The target is fatty acid-binding-like protein 5 from Spirurina, and the binder is an 81-residue minibinder.

Target sequence: MSELFVGEWDLEFSENFAEYLEDVGVNPFLRAIATSARPTICISIEDGKWTIKTKTAMRTLVLEFRLDEEFEDCTPDGRQMISIVRKIDDRRLEQRQQPKKKGQVASLITRYIDDEGHFVVELCALKQNGHTARRVHRKRLR
Starting binder sequence: EEEEEEEEEEEEEREGLGRDLFAIAQRLYEKYGPNAKHPEDVDELYKEFNKLGLTEEQKEELRRILERFAKILEEERKRRQ

Modelled complex:
Amino acid sequence: MSELFVGEWDLEFSENFAEYLEDVGVNPFLRAIATSARPTICISIEDGKWTIKTKTAMRTLVLEFRLDEEFEDCTPDGRQMISIVRKIDDRRLEQRQQPKKKGQVASLITRYIDDEGHFVVELCALKQNGHTARRVHRKRLR
Amino acid sequence: EEEEEEEEEEEEEREGLGRDLFAIAQRLYEKYGPNAKHPEDVDELYKEFNKLGLTEEQKEELRRILERFAKILEEERKRRQ
């Protein structure tokens, strides 16, 4: 079930990502970096511990967590968060990302495998008129 | 001695942030970039990045990023008009 996520995933399509980043307060320079990236996302699970690595030419980000357990999360642009990831169904995870600093925007991040076998990340800024980014990845063969 | 300490700090910064240009970019933005409101302000950031001894590949990627940054600033300028 959860092994559907395991593997290496190459970004193929992105929409509203710049708008989402602006909604959550990422500065224009970091938005330029993020929207220019062509990441590969590497997902592994060992003994219930999830590791999601986002590899780009500029850096590799590492997210580690266990389902249903709060963890401290630092966004790529340095915002400090408390997150929890829950399994919604066999193909869908939901991360609730709550800022530690008053005034920063919370996010709902959904990660799922779609009917065509793509890995999709949806990032929703939890503010009035917030945008939802959708980023679609194709599984790397071999 | 003061020059040696400055060189060690710069080397440690480069080594600690060596392949993570994102951290370097954020520090330079915090120092120079909050006042960058116009496309021409991007040239100052480019000059500061060139001081870091980047590889040619890193410089080329930086150019692409700065071009996109300048476009973002121009779009924001148009929205304010």
């Amino acid at each position: 079930m959860s092994e559907l996520f395991v593997g290496e995933w190459d970004l193929e399509f992105s929409e509203n990502f710049a708008e989402y980043l602006e909604d959550v307060g990422v500065n224009p320079f970091l938005r330029a970096i993020a929207t220019s990236a062509r990441p590969t996302i590497c997902i592994s699970i060992e003994d219930g511990k999830w590791t999601i690595k986002t590899k780009t030419a500029m850096r590799t980000l590492v997210l580690e967590f266990r389902l249903d357990e709060e963890f401290e999360d630092c966004t790529p642009d340095g915002r400090q968060m408390i997150s929890i990831v829950r399994k919604i169904d066999d193909r869908r995870l939901e991360q609730r990302q709550q800022p530690k600093k008053k005034g920063q925007v919370a996010s709902l991040i959904t990660r799922y495998i779609d009917d065509e076998g793509h890995f999709v990340v949806e990032l929703c800024a939890l503010k009035q008129n917030g945008h939802t980014a959708r980023r679609v990845h194709r599984k790397r063969l071999r | 001695e003061e020059e040696e300490e400055e060189e060690e700090e710069e080397e440690e910064e480069r080594e600690g942030l060596g392949r993570d240009l994102f951290a370097i970019a954020q520090r330079l933005y915090e120092k120079y970039g909050p006042n960058a409101k116009h496309p021409e302000d991007v040239d100052e950031l480019y000059k500061e990045f060139n001081k870091l001894g980047l590889t040619e590949e890193q410089k080329e990627e930086l150019r692409r990023i700065l071009e996109r940054f300048a476009k973002i600033l121009e779009e924001e300028r148009k929205r304010r008009q």

The structures and binding effects described here were all computed by structure-based prediction; none was measured.

The first round paired Leu21Met with Leu66Gly, on the binder's second and fourth helices. The predicted verdict on Leu21Met + Leu66Gly was reduced binding, so the starting design remained the running best. Met21 still packed against the target's Met58, as Leu21 had. Leu66 had rested on the target's Phe29, whereas Gly66 made no lasting contact. Glycine has no side chain to cover a hydrophobic surface, which may have contributed, but the round did not separate the two mutations.

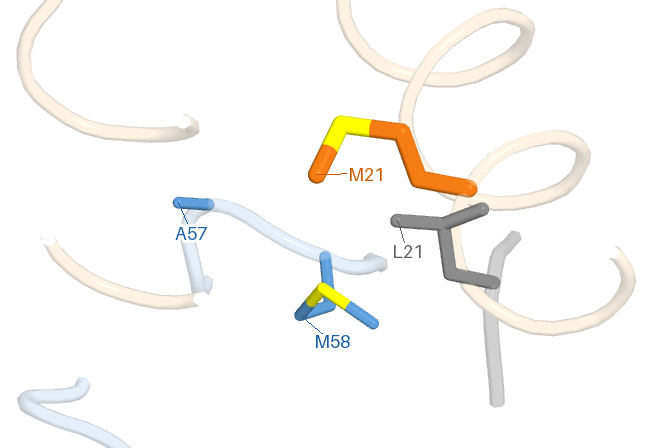
Leu21Met beside the target's Ala57 and Met58, with the old side chain in gray, the new one in orange and the target's residues in blue. In every panel, a dashed line is a polar contact in that particular model; the text follows the consensus of the predictions, so the two can differ.

The second round joined Phe22Trp, on helix 2, to Arg79His, near the end of helix 4. All told, the Phe22Trp + Arg79His variant was predicted to bind the target more weakly, and it was set aside. Phe22 had sat among the target's Leu30, Ile33, Arg59, Pro76 and Asp77, while Arg79 had formed a salt bridge with the target's Glu22. The variant's pose was too uncertain to show what replaced these contacts. Perhaps the larger tryptophan fit less well, or histidine, often uncharged, paired less well with Glu22.

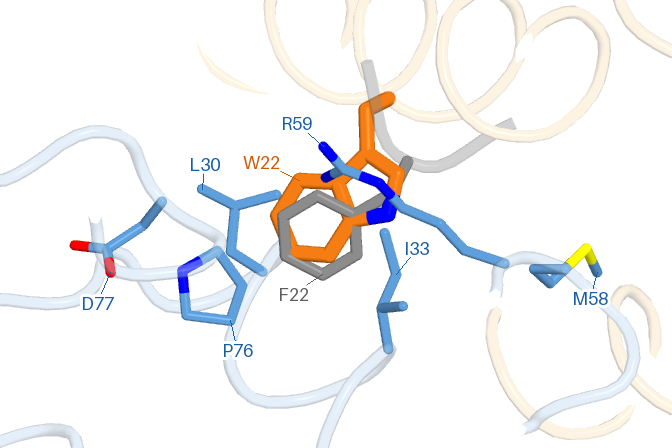
Phe22Trp near the target's Leu30, Ile33, Met58, Arg59, Pro76 and Asp77.

The third round combined Ala25Val on helix 2 with Arg79Ser on helix 4. For binding to the target, Ala25Val + Arg79Ser was predicted to be severely harmful, and the starting design stayed in place. Ala25 had packed on the target's Phe29, and Arg79 had paired with Glu22. No reliable placement was available for either new side chain. Serine carries no charge, so losing the salt bridge is a plausible part of the drop; the share due to valine is unknown.

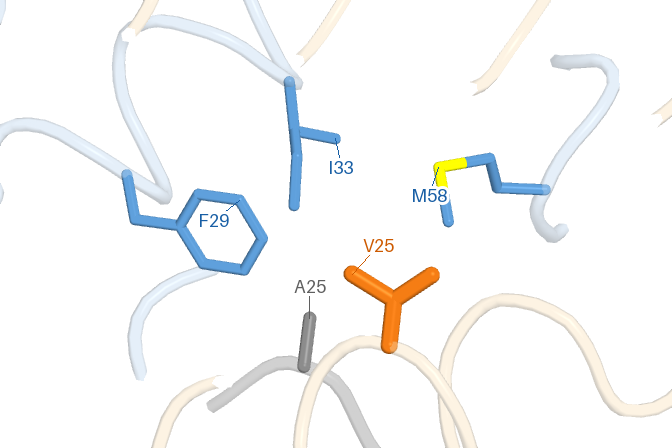
Ala25Val near the target's Phe29, Ile33 and Met58.

The fourth round paired Arg19His, in the loop before helix 2, with Phe69Asn on helix 4. Arg19His + Phe69Asn appeared strongly detrimental to binding in the predictions, and was not kept. Arg19 had no steady contact to lose. Phe69, by contrast, had packed on the target's Pro28 and Phe29. Asparagine is smaller and polar, so it probably suited that hydrophobic patch poorly, although the variant's own contacts could not be read with confidence.

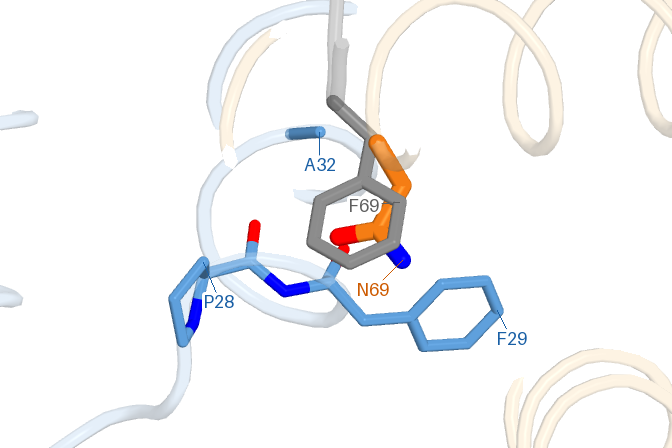
Phe69Asn near the target's Pro28, Phe29 and Ala32.

The fifth round changed two charged residues on helix 4, Arg68Leu and Glu76Asp. Versus the running best, Arg68Leu + Glu76Asp was predicted to bind much worse, so neither was adopted. Arg68 had packed on the target's Ala32 and Thr35 and hydrogen-bonded to Ser36. Glu76 had formed a salt bridge with the target's Arg31, despite lying near the like-charged Glu22. Leucine cannot hydrogen-bond through its side chain, a likely cost; aspartate keeps the charge on a shorter side chain. The new pose was too unsure to say more.

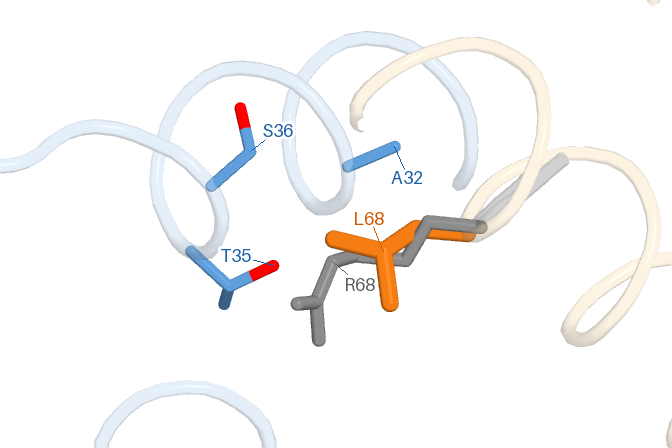
Arg68Leu near the target's Ala32, Thr35 and Ser36.

The sixth round also stayed on helix 4, with Glu61Lys and Ile65Leu. Here's the predicted takeaway for Glu61Lys + Ile65Leu: binding deteriorated sharply, and the starting design held its place. Glu61 had packed on the target's Met58. Ile65 had been more central, touching Phe29, Ala32, Ile33 and Met58. Leucine is as hydrophobic as isoleucine but differently shaped, while lysine reverses glutamate's charge. Without a dependable pose, the contacts do not show which change mattered.

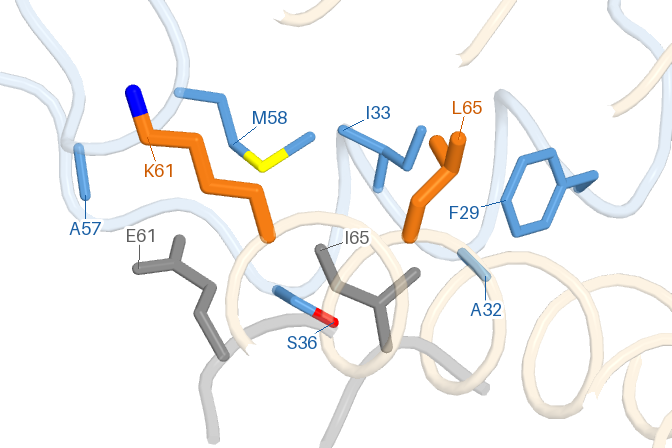
Ile65Leu and Glu61Lys, laid onto the earlier design's pose, near the target's Phe29, Ala32, Ile33, Ser36, Ala57 and Met58.

The seventh round introduced two acidic residues: Tyr29Glu on helix 2 and Arg68Asp on helix 4. The predicted verdict on Tyr29Glu + Arg68Asp was greatly reduced binding, and the pair was dropped. Tyr29 had packed on the target's Asn27 and Pro28, and Arg68 had held Ala32, Thr35 and Ser36. The new contacts could not be assigned reliably. A likely factor is that glutamate lacks tyrosine's aromatic ring, while aspartate is shorter than arginine and opposite in charge.

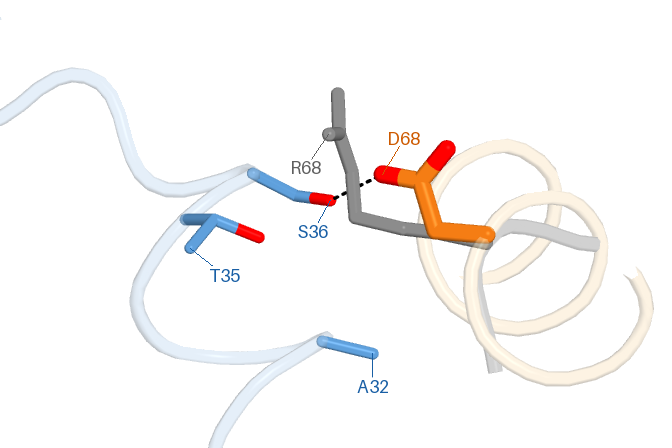
Arg68Asp near the target's Ala32, Thr35 and Ser36.

The eighth round paired Asp20Tyr, in the loop before helix 2, with Phe69Val on helix 4. All told, the Asp20Tyr + Phe69Val variant was predicted to bind the target more weakly, leaving the starting design ahead. Residue 20 had no steady target contact before or after. Val69 kept Phe29 but lost Pro28, and the binder's Phe49 and Ile65 also let go of Phe29. New contacts from Glu57, Gln58 and Glu61 did not make up for this. Valine's smaller hydrophobic surface is a reasonable explanation.

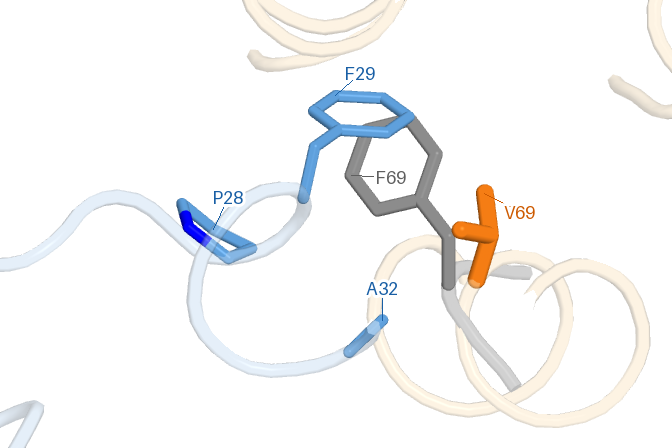
Phe69Val near the target's Pro28, Phe29 and Ala32.

The ninth round put Ala25Gly on helix 2 together with Arg68Asp on helix 4. For binding to the target, Ala25Gly + Arg68Asp was predicted to be harmful, and it was not carried forward. Ala25 had touched the target's Phe29; Arg68 had packed on Ala32 and Thr35 and hydrogen-bonded to Ser36. Reversing the charge at position 68 may again have cost binding, but the glycine could have contributed, and the modelled pose was not sure enough to tell.

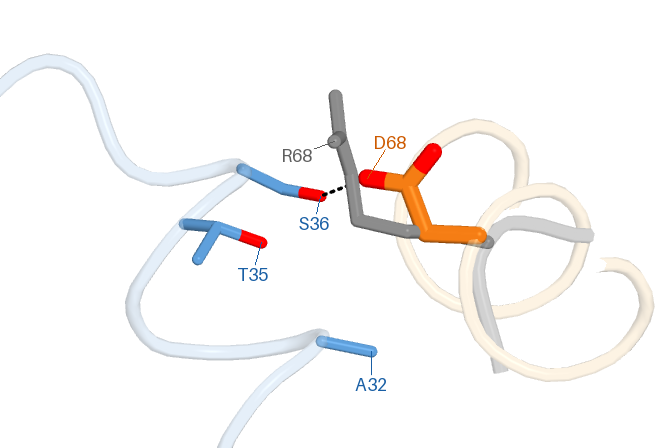
Arg68Asp near the target's Ala32, Thr35 and Ser36.

The tenth round joined two helix 2 mutations, Gln26Asp and Tyr29Phe. Gln26Asp + Tyr29Phe appeared inconsequential for binding in the predictions, and the starting design was retained. Phe29 of the binder kept Tyr29's packing on the target's Asn27 and Pro28, as expected when the aromatic ring remains. Asp26 lost Gln26's hydrogen bond to the backbone of the target's Asp77. Elsewhere, Arg14 gained a hydrogen bond to Thr60 while Arg68 lost its bond to Ser36, so gains and losses may have roughly balanced.

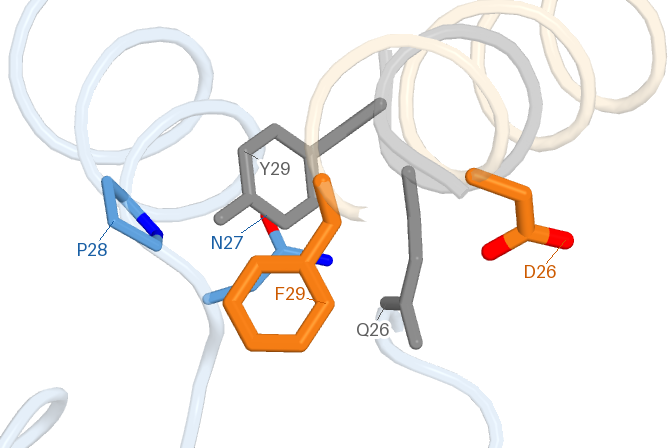
Tyr29Phe and Gln26Asp near the target's Asn27 and Pro28, with the old binder laid onto the new pose.

The eleventh round again changed helix 2, with Ala25Leu and Tyr29Arg. Versus the running best, Ala25Leu + Tyr29Arg was predicted to bind worse, so it was passed over. Leu25 reached more of the target than Ala25 had, adding Ile33 and Met58 to Phe29. Arg29, however, gave up Asn27 and Pro28 for Phe29, and the binder's Phe49, Ile65 and Leu66 all lost contact with Phe29. The larger leucine may have crowded out neighboring contacts.

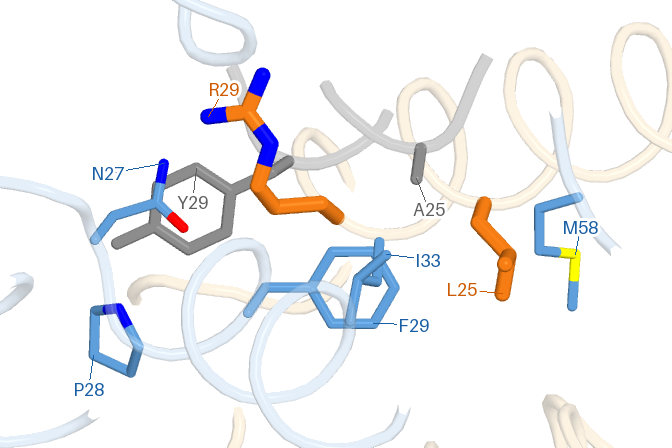
Ala25Leu and Tyr29Arg near the target's Asn27, Pro28, Phe29, Ile33 and Met58.

The twelfth round paired Ile65Val with Arg77Glu, both on helix 4. Here's the predicted takeaway for Ile65Val + Arg77Glu: binding improved, and the pair became part of the new running best. Val65 kept Ala32 and Ile33 of the target but no longer packed on Phe29 or Met58. Residue 77 had no steady contact before or after. Glu61 gained packing on Ala57, while Leu73 lost Pro28. These contacts do not clearly explain the gain, though valine did preserve a hydrophobic side chain at position 65.

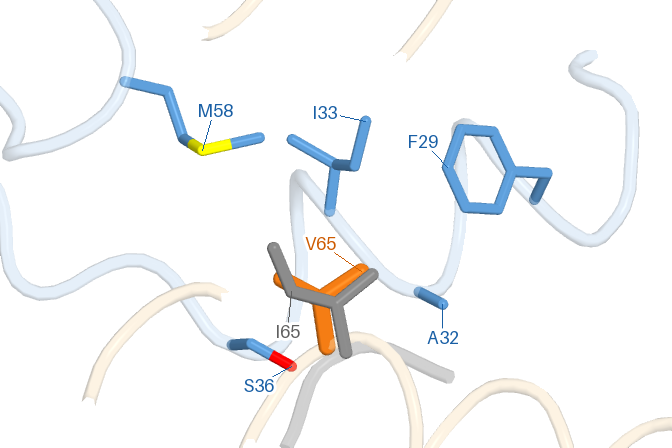
Ile65Val near the target's Phe29, Ala32, Ile33, Ser36 and Met58.

The thirteenth round, built on that updated design, combined Ile72Leu and Glu76Tyr on helix 4. The predicted verdict on Ile72Leu + Glu76Tyr was greatly reduced binding, and the running best did not change. Ile72 had packed on the target's Pro28, Arg31 and Ala32, and Glu76 had formed a salt bridge with Arg31. Tyrosine lacks glutamate's negative charge, so loss of that pairing is a likely contributor. The new arrangement was too uncertain to judge leucine separately.

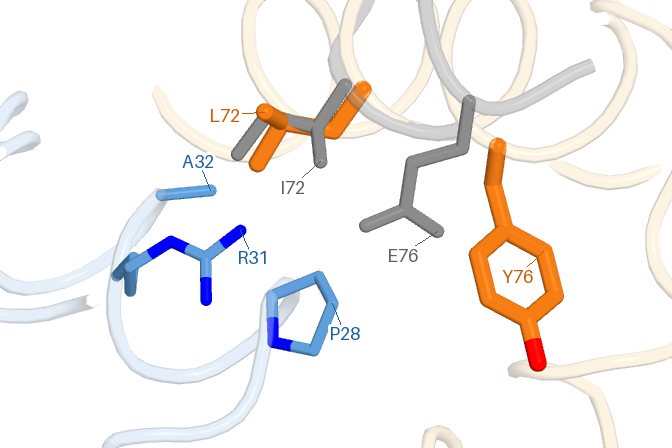
Ile72Leu and Glu76Tyr near the target's Pro28, Arg31 and Ala32.

The fourteenth round paired Gly18Leu, in the loop before helix 2, with Phe22Asn on helix 2. All told, the Gly18Leu + Phe22Asn variant was predicted to bind the target more weakly, and was left behind. Leu18 made only slight contact with the target's Ala57 and Met58, little different from Gly18. Phe22 had packed on Leu30, Ile33, Met58 and Arg59, but Asn22 only grazed Arg59. A small polar side chain probably filled this largely hydrophobic site poorly.

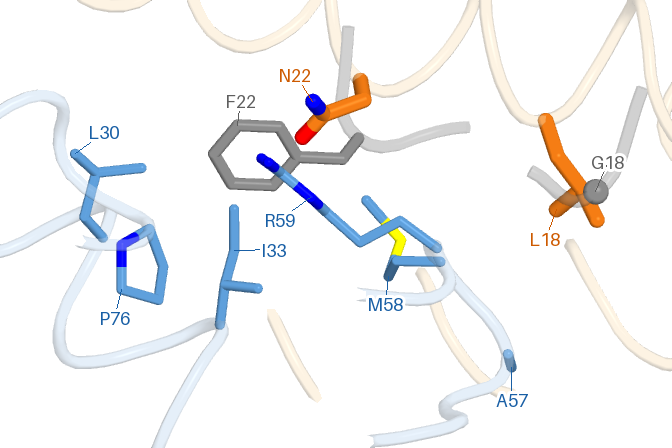
Phe22Asn and Gly18Leu near the target's Leu30, Ile33, Ala57, Met58, Arg59 and Pro76.

The fifteenth round joined Ala25Trp on helix 2 to Leu62Val on helix 4. For binding to the target, Ala25Trp + Leu62Val was predicted to be harmful, so the running best stood. Trp25 touched Phe29, Ile33 and Met58 of the target, where Ala25 had touched Phe29 alone. Val62, meanwhile, lost Leu62's packing on Met58. The added contacts at position 25 did not translate into stronger predicted binding, perhaps because so large a side chain strained the fit.

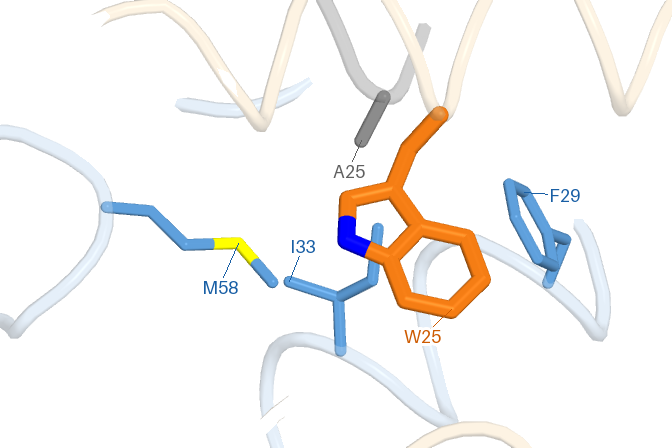
Ala25Trp near the target's Phe29, Ile33 and Met58.

The sixteenth round combined Phe22Lys on helix 2 with Leu62Ala on helix 4. Phe22Lys + Leu62Ala appeared strongly detrimental to binding in the predictions, and was rejected. The modelled pose shifted. Lys22 left Phe22's hydrophobic contacts and only brushed the target's Pro76, Asp77 and Gly78, while Ala62 kept just a trace of contact with Met58. Arg64 gained hydrogen bonds with Ser36 and packing on Arg38, without rescuing the variant. A charged lysine probably suited Phe22's former surroundings poorly.

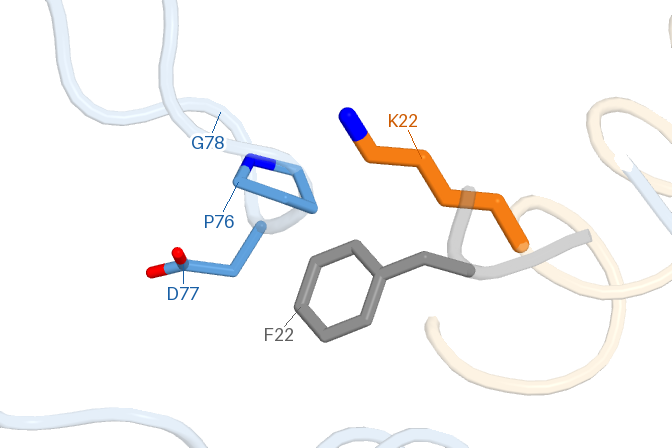
Phe22Lys near the target's Pro76, Asp77 and Gly78, with the old binder laid onto the new pose.

The seventeenth round brought together Arg19His, before helix 2, and Phe69Glu on helix 4. Versus the running best, Arg19His + Phe69Glu was predicted to bind much worse, and the design in hand was kept. Arg19 had only brushed the target's Met58 and Arg59, whereas Phe69 had packed on Pro28 and Phe29. Glutamate's charge is a probable liability against that hydrophobic surface, though no trustworthy pose showed where either new side chain settled.

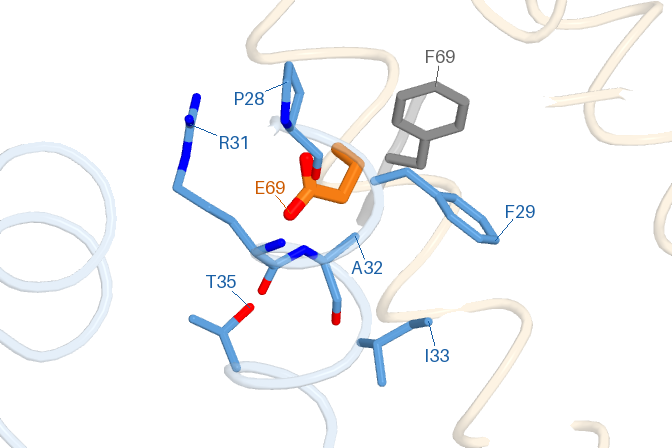
Phe69Glu, laid onto the earlier design's pose, near the target's Pro28, Phe29, Arg31, Ala32, Ile33 and Thr35.

The eighteenth round made two conservative swaps, Arg14Lys on helix 1 and Arg64Lys on helix 4. Here's the predicted takeaway for Arg14Lys + Arg64Lys: binding improved, and both lysines entered the running best. Residue 14 had no steady target contact before or after, and residue 64 made the same slight contact with the target's Ser36. Both mutations preserved positive charge. The contacts offer no explanation for the gain.

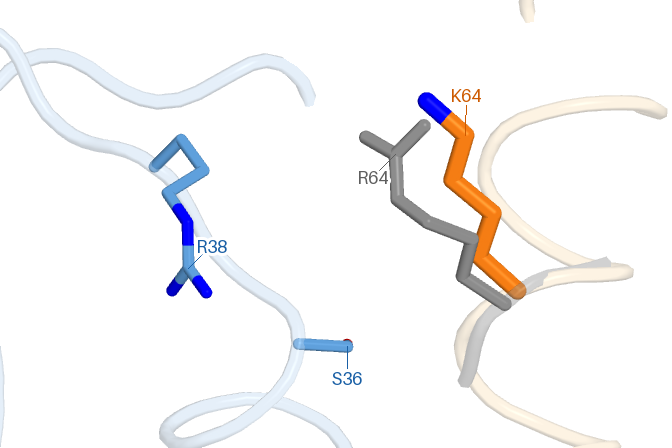
Arg64Lys near the target's Ser36 and Arg38.

The nineteenth round paired Asp20Gly, in the loop before helix 2, with Gln26Met on helix 2. The predicted verdict on Asp20Gly + Gln26Met was improved binding, and the pair was carried forward. Residue 20 still had no steady target contact. Gln26 had made only slight contact with the target's Phe29, while Met26 packed on both Phe29 and Leu30. Methionine's hydrophobic side chain probably suited these neighbors better, though Asp20Gly may also have helped.

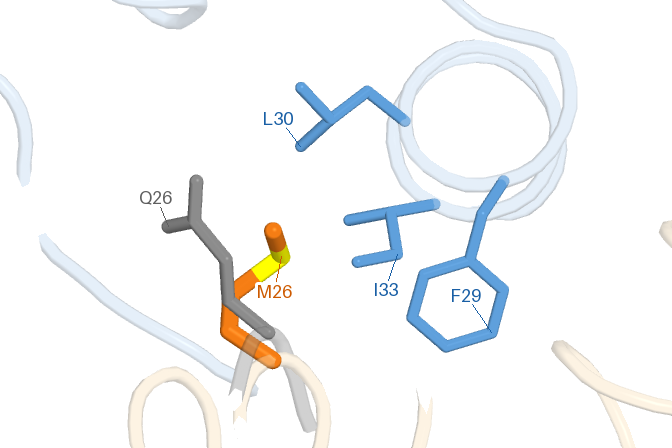
Gln26Met near the target's Phe29, Leu30 and Ile33.

That last variant was the overall best, predicted to bind far more strongly than the starting design. It carried Arg14Lys, Asp20Gly, Gln26Met, Arg64Lys, Ile65Val and Arg77Glu.

Final binder sequence: EEEEEEEEEEEEEKEGLGRGLFAIAMRLYEKYGPNAKHPEDVDELYKEFNKLGLTEEQKEELRKVLERFAKILEEEEKRRQ

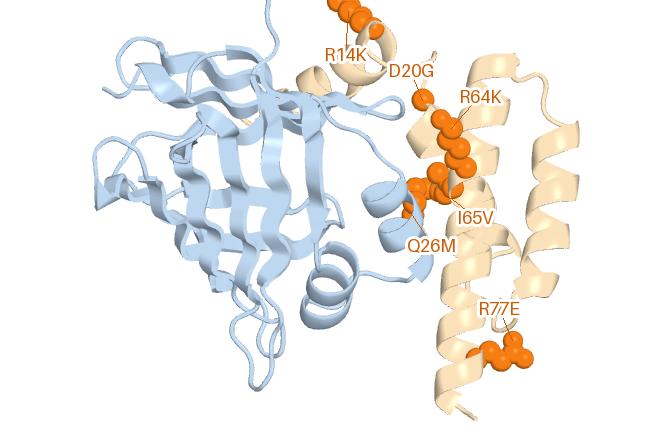
The whole final complex, with the target in pale blue, the binder in pale orange and the side chains that differ from the start as orange spheres.

For this target, the predictions favor a binder whose second and fourth helices cover the hydrophobic surface around Phe29, Leu30, Ile33 and Met58. Phenylalanine is favored at binder positions 22 and 69: every replacement tried there was predicted to weaken binding, polar and charged ones included. Position 29 seems to want an aromatic ring, since phenylalanine was tolerated in its pair while glutamate and arginine accompanied losses. Alanine is favored at position 25, where smaller and larger residues alike fell behind, even when the larger ones made more contacts. Valine at 65 and methionine at 26 accompanied gains.

Around this core, the predictions favor keeping Arg68 near Thr35, Glu76 paired with the target's Arg31, and Arg79 paired with the target's Glu22. What to avoid is charge or strong polarity at positions 22 and 69, loss or reversal of charge at 68, and bulk at 25. Every round changed two residues at once, so these lessons remain tentative, most of all where a position was tested only once or where the contacts did not explain the result.